Mutating a minibinder against a Streptomyces cold-shock protein

Target sequence: MPNGIVKWFDSGRGVGVIAQDGAGREVVAYWSAIQGDQDRRLIEGERVLFNVTQDAAGIRADNIHRLPAG

Starting binder sequence: MSERRFRRAKAAFLQKVRDLFDAALDRAKRFGPGEKRRRARELVRVVRGLLESQLAYLRRQGVSPRNLRSVVRAVRRLIAEFRRRA

Here is the predicted structure of the unmutated complex.
């Protein structure tokens, strides 16, 4: 499963950017794709697991899971 | 891909780009001028990468060169607008 680092996330608009490890690219992250408990936001520098979806509307992260701090 | 489906896909992609730029402008209020400039340049780089991926996908879906060029022009306009506001 792809993983990466949150570059930044704006909780006000519910959108941000994840740098995908190993792929040399960034993907868009929306708050609605964040799984888990009720805190649907991401923190800059946080590691995440996700799926990558590309369709006619673009490339984005889906099924985003925040990884525990080690 | 039909013209109608293309127009809807184009609109959706451009809205994604707008969402990123709008979010970045809101966040920029938290940073000094140097950091704002650095983050703005980085986001433009990110958006150009998203555009490259999108063009490759649309070409595989049979979108005409004319329609591909219209996506490029639209993204370039959004980048220019962002740079003026950043």
């Amino acid at each position: 499963m792809p993983n990466g680092i949150v570059k930044w996330f704006d909780s006000g608009r519910g959108v941000g950017v994840i740098a995908q490890d190993g792929a040399g690219r960034e993907v868009v992250a929306y708050w609605s794709a964040i799984q888990g408990d009720q805190d649907r936001r991401l923190i800059e520098g946080e590691r995440v697991l996700f799926n990558v979806t590309q369709d006619a509307a673009g490339i984005r992260a889906d099924n985003i899971h925040r990884l525990p701090a080690g | 891909m039909s013209e109608r489906r293309f127009r809807r896909a184009k609109a959706a992609f451009l809205q994604k780009v707008r969402d990123l730029f709008d979010a970045a402008l809101d966040r920029a209020k938290r940073f000094g001028p140097g950091e704002k400039r650095r983050r703005a340049r980085e986001l433009v780089r990110v958006v150009r990468g998203l555009l490259e991926s999108q063009l490759a996908y649309l070409r595989r879906q049979g979108v005409s060169p004319r329609n591909l060029r219209s996506v490029v022009r639209a993204v370039r306009r959004l980048i220019a607008e962002f740079r003026r506001r950043a």

The site on the cold-shock protein spanned strand residues, including W8, V17, V28 and Y30, and loop residues, including R13 and the D55 to G58 stretch. The 86-residue binder met it with two helices, the first contributing positions 9 to 27 and the second positions 39 to 57. None of these binders was made or assayed; all structures and binding effects were computed. Every mutation was in the binder, and the starting design served as the initial running best.

1. Consider Q54->F. Relative to the running best, predicted affinity fell sharply. The binder's glutamine, in helix 2, had hydrogen-bonded to the backbone of target A56 and G58. Phenylalanine could only rest against target A57, and new backbone bonds from binder K16 apparently did not compensate.

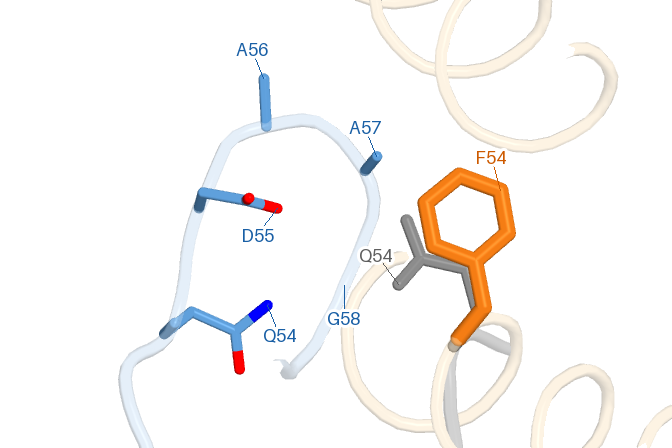
Q54->F beside target Q54 to G58, with the old side chain gray, the new one orange and target residues blue. Only one of the repeated predictions is pictured each time, with dashes for its possible hydrogen bonds; the text follows the consensus of the predictions, so the two can differ.

2. Once A23->Q was made, the binder was predicted to grip far more loosely than the running best. This helix 1 alanine had nestled against target W8 and D10. The mutant could not be placed reliably, so a poor fit for the longer, polar side chain was only an inference.

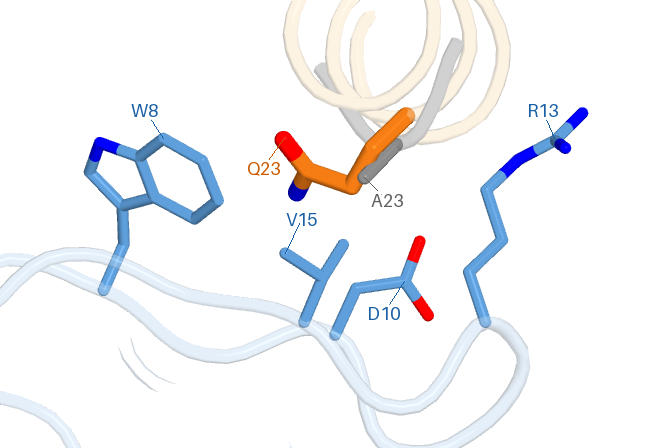
A23->Q with target W8, D10, R13 and V15.

3. Judged against the running best, Y57->S conferred greatly diminished predicted binding. The helix 2 tyrosine had lain across target Q54, D55 and A56. With serine, the binder's position became uncertain, perhaps because so small a residue could not cover that surface.

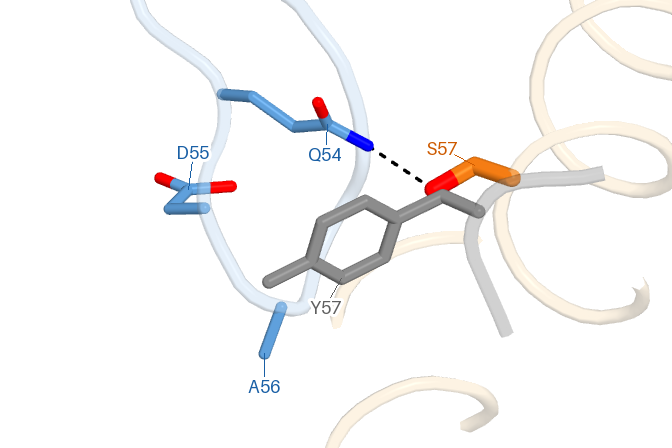
Y57->S with target Q54, D55 and A56.

4. The A23->P mutant engaged the target much less strongly in the model than the running best did. No dependable arrangement emerged to replace alanine's fit against target W8 and D10. Proline lacks a backbone amide hydrogen and may have distorted helix 1.

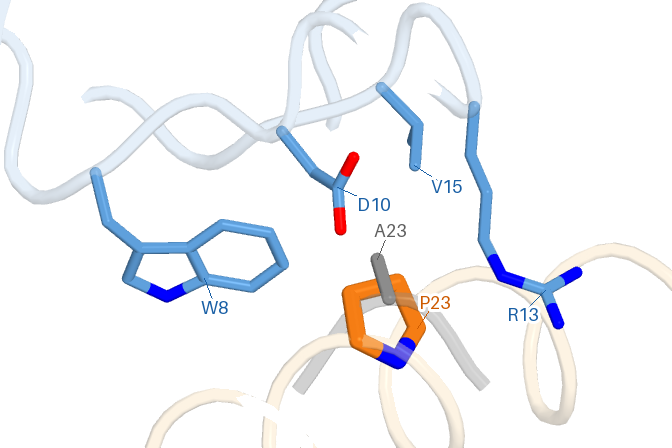
A23->P with target W8, D10, R13 and V15.

5. Consider Y57->F. Predicted affinity was neither appreciably raised nor lowered, and the running best stood. Phenylalanine covered target Q54, D55 and A56 as tyrosine had. Alongside the serine result, this suggested that the ring mattered and the hydroxyl was dispensable.

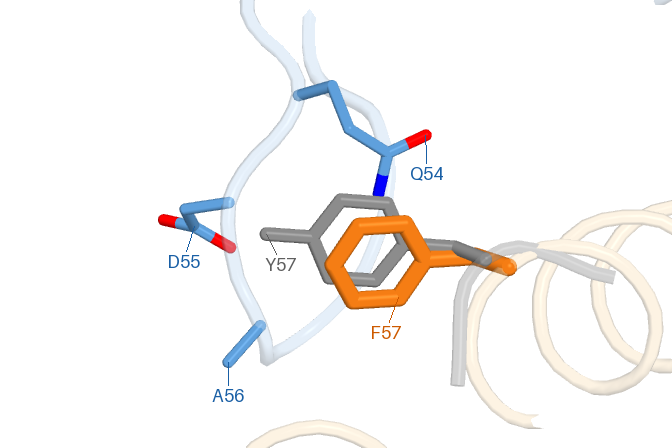
Y57->F with target Q54, D55 and A56.

6. With F13->M in place, the modelled grip was far looser than that of the running best. Both side chains reached target A57 from helix 1, but contacts shifted elsewhere: binder A12, K16 and D19 left target A57, V28 and V15 respectively, while helix 2 gained contacts with the loop. The rigid ring may have seated the helices better than flexible methionine.

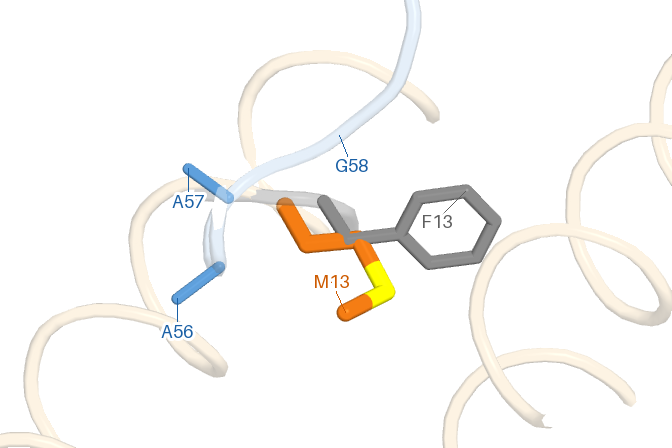
F13->M with target A56, A57 and G58.

7. Against the running best, D26->W greatly weakened predicted binding. The helix 1 aspartate had formed a salt bridge with target R13, despite lying near the negative target D10. Tryptophan only grazed those residues, so the mutation seemed to surrender a charge pair for little in return.

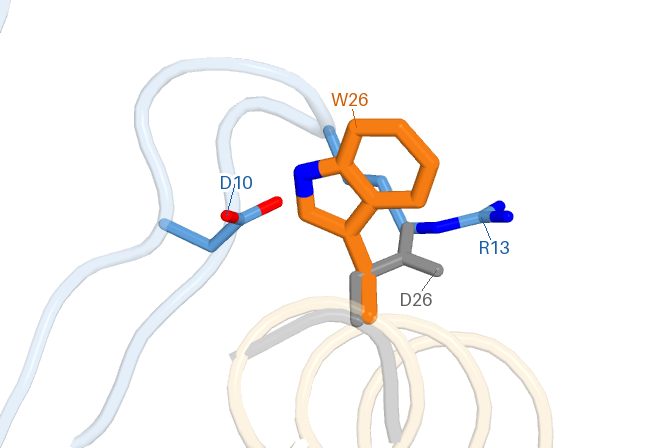
D26->W with target D10 and R13.

8. The E42->D mutant was predicted to engage much less strongly than the running best. Aspartate kept the helix 2 salt bridge to target K7 but lost glutamate's close packing against it. Binder D19 also parted from target V15 and Y30, and binder L20 from target V28. Reaching the lysine with a shorter side chain may have pulled the binder out of position.

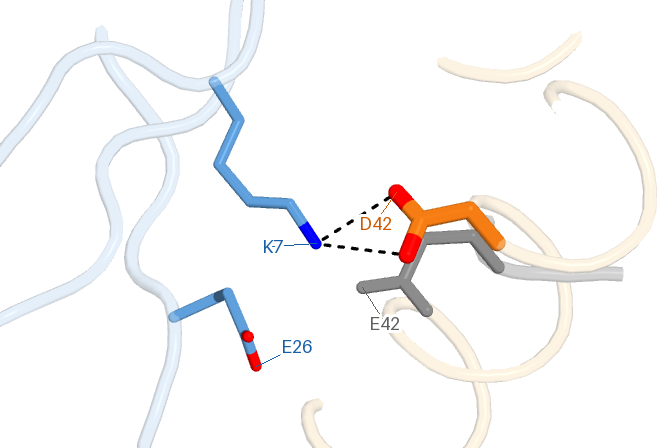
E42->D with target K7 and E26.

9. Consider A23->S. Computed affinity dropped far below that of the running best. Even this small change beside target W8 and D10 left the binding geometry unresolved. Size alone could not explain the glutamine, proline and serine results; the position seemed to need alanine's combination of compactness, nonpolarity and helix preference.

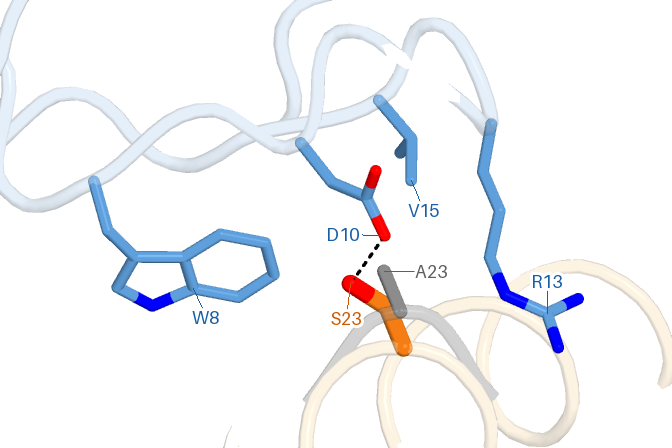
A23->S with target W8, D10, R13 and V15.

10. Once K16->R was made, the binder was predicted to grip more tightly than the running best. In helix 1, lysine had touched target V28 and Y30. Arginine kept V28, reached target A57 and R60, formed a salt bridge with target D55, and hydrogen-bonded to target Y30 and the backbone of A57, G58 and I59. Its broad guanidinium group probably suited this cluster of acceptors, outweighing the nearby positive R60 and the contacts lost by binder D19 and Y57. This mutant became the running best.

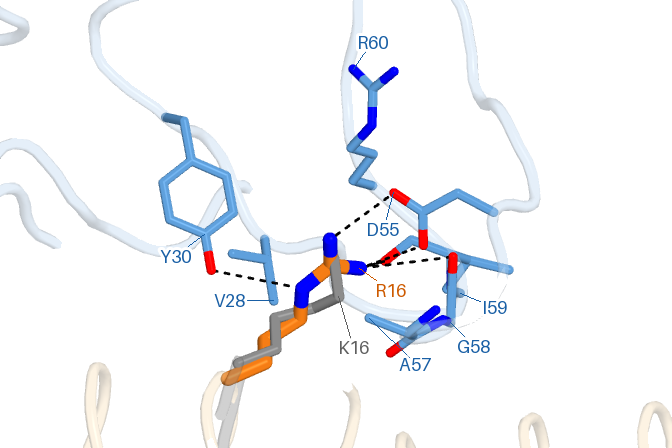
K16->R with target V28, Y30, D55 and A57 to R60.

11. Judged against the new running best, Q54->N conferred much poorer predicted binding. Asparagine retained the amide but only brushed target A57 and G58, without glutamine's backbone bonds. Binder R16 was still present, yet the shorter amide apparently could not reach its partners, and binder A9 also lost touch with target A56.

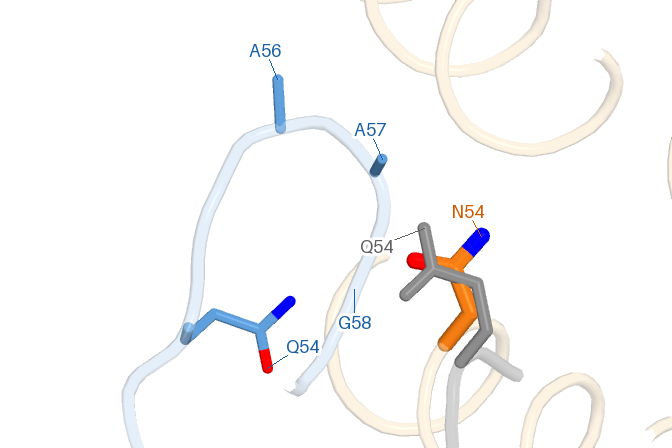
Q54->N with target Q54, A56, A57 and G58.

12. The R27->V mutant engaged the target about as strongly in the model as the running best, which was kept. Valine, in helix 1, stayed against target W8 and D10 but gave up all contact with target F9 and the salt bridge to target E44. New contacts from binder A23 to target R13 and binder A24 to target W8 may have offset this, or the polar bonds contributed little.

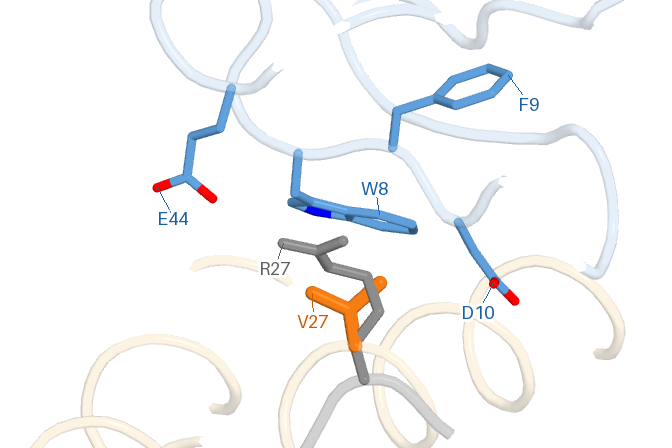
R27->V with target W8, F9, D10 and E44.

13. Consider A12->L. Predicted affinity stayed about level with the running best, and the mutation was not retained. Leucine touched target A57 from helix 1 just as alanine had, so the extra bulk seemed to be tolerated without finding another partner.

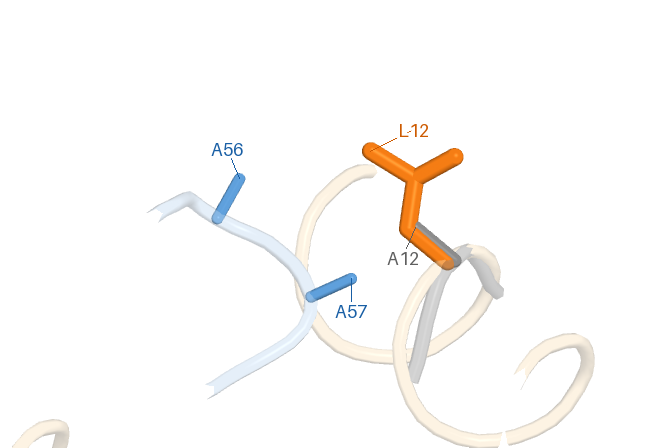
A12->L with target A56 and A57.

14. With Q54->L in place, the expected grip was looser than that of the running best. Leucine merely skimmed target A56 to G58, and binder R16 lost its bond to the target G58 backbone. The penalty was milder than with phenylalanine or asparagine, for reasons the contacts left unclear, but all these replacements had removed glutamine's backbone hydrogen bonds.

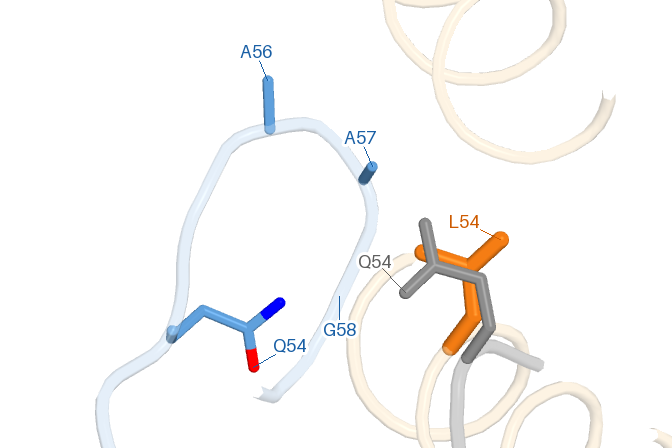
Q54->L with target Q54, A56, A57 and G58.

15. Judged against the running best, V46->F conferred improved predicted binding. Valine, in helix 2, had touched target V17 and E26; phenylalanine kept both and extended to target V28, probably covering the hydrophobic strand surface more fully. Binder D19 regained its bond to target Y30, although binder R16 lost those to the target A57 and G58 backbone, and binder L43 left target W8. The K16->R/V46->F mutant became the running best.

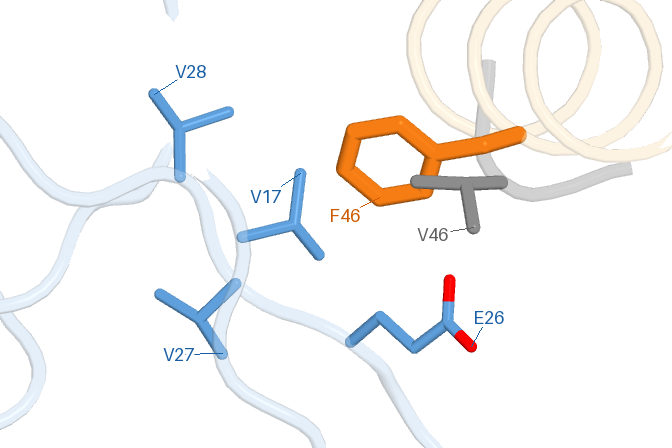
V46->F with target V17, E26, V27 and V28.

16. The R16->G mutant was predicted to engage far less strongly than the running best. Glycine had no side chain to lie against target V28, pair with target D55 or bond to the target I59 backbone, and it may also have loosened helix 1. The model gave no trustworthy placement to distinguish these explanations.

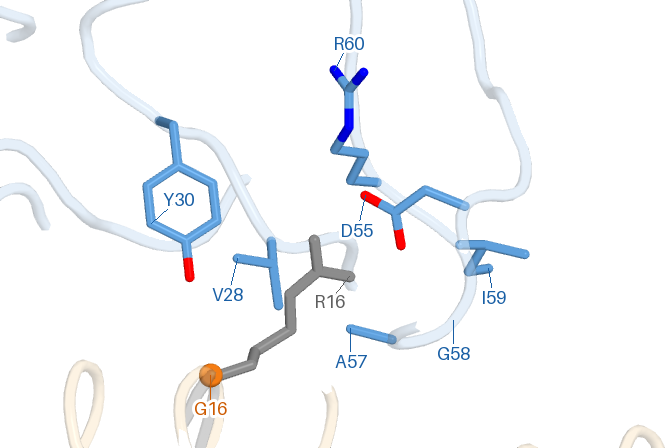
R16->G, laid onto the earlier design's pose, with target V28, Y30, D55 and A57 to R60.

17. Consider R27->M. Computed affinity was essentially unchanged, so the running best remained. Methionine preserved the packing against target W8, F9 and D10 without arginine's bond to the F9 backbone or its salt bridge to target E44. As with valine, nonpolar contact appeared sufficient here.

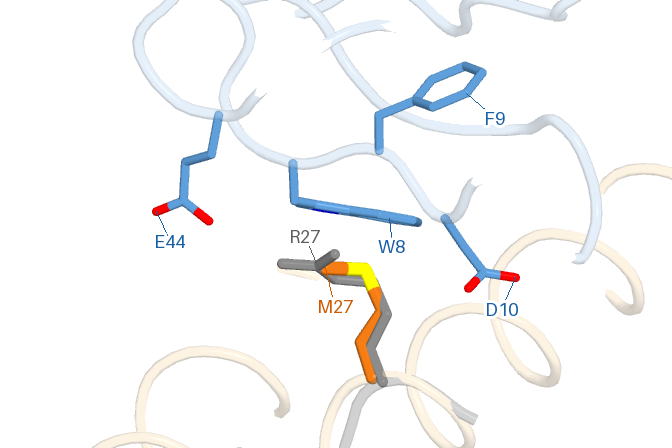
R27->M with target W8, F9, D10 and E44.

18. Once R18->E was made, the binder was predicted to grip about as tightly as the running best, which it did not replace. Neither residue at this helix 1 position made lasting contact with the target, which probably explained why reversing the charge mattered so little.

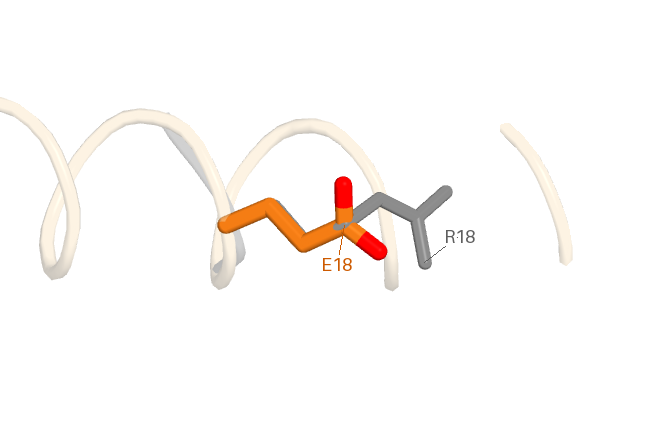
R18->E, with no target residue close enough to be drawn.

The best design overall was K16->R/V46->F, with a confidently modelled interface and far stronger predicted binding than the starting design.

Final binder sequence: MSERRFRRAKAAFLQRVRDLFDAALDRAKRFGPGEKRRRARELVRFVRGLLESQLAYLRRQGVSPRNLRSVVRAVRRLIAEFRRRA

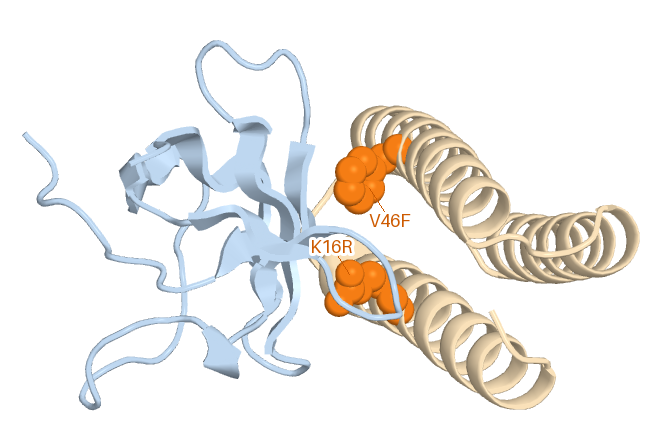
The whole final complex, with the target pale blue, the binder pale orange and the side chains that differ from the start as orange spheres.

Against this target, the predictions favored arginine at binder position 16, reaching target D55 and the nearby backbone, and phenylalanine at 46, covering target V17 and V28. Around the target's D55 to G58 loop, they favored glutamine at binder position 54 for backbone hydrogen bonding and aromatic rings at 13 and 57. Elsewhere on the binder, they preferred alanine at 23 against target W8, aspartate at 26 for target R13, and glutamate at 42 for target K7. Binder positions 12, 18 and 27 tolerated the changes tried without benefiting. The predictions argued against replacing binder A23, shortening the polar side chains at 16, 42 or 54, removing the rings at 13 or 57, and trading the polar contacts at 26 or 54 for hydrophobic bulk.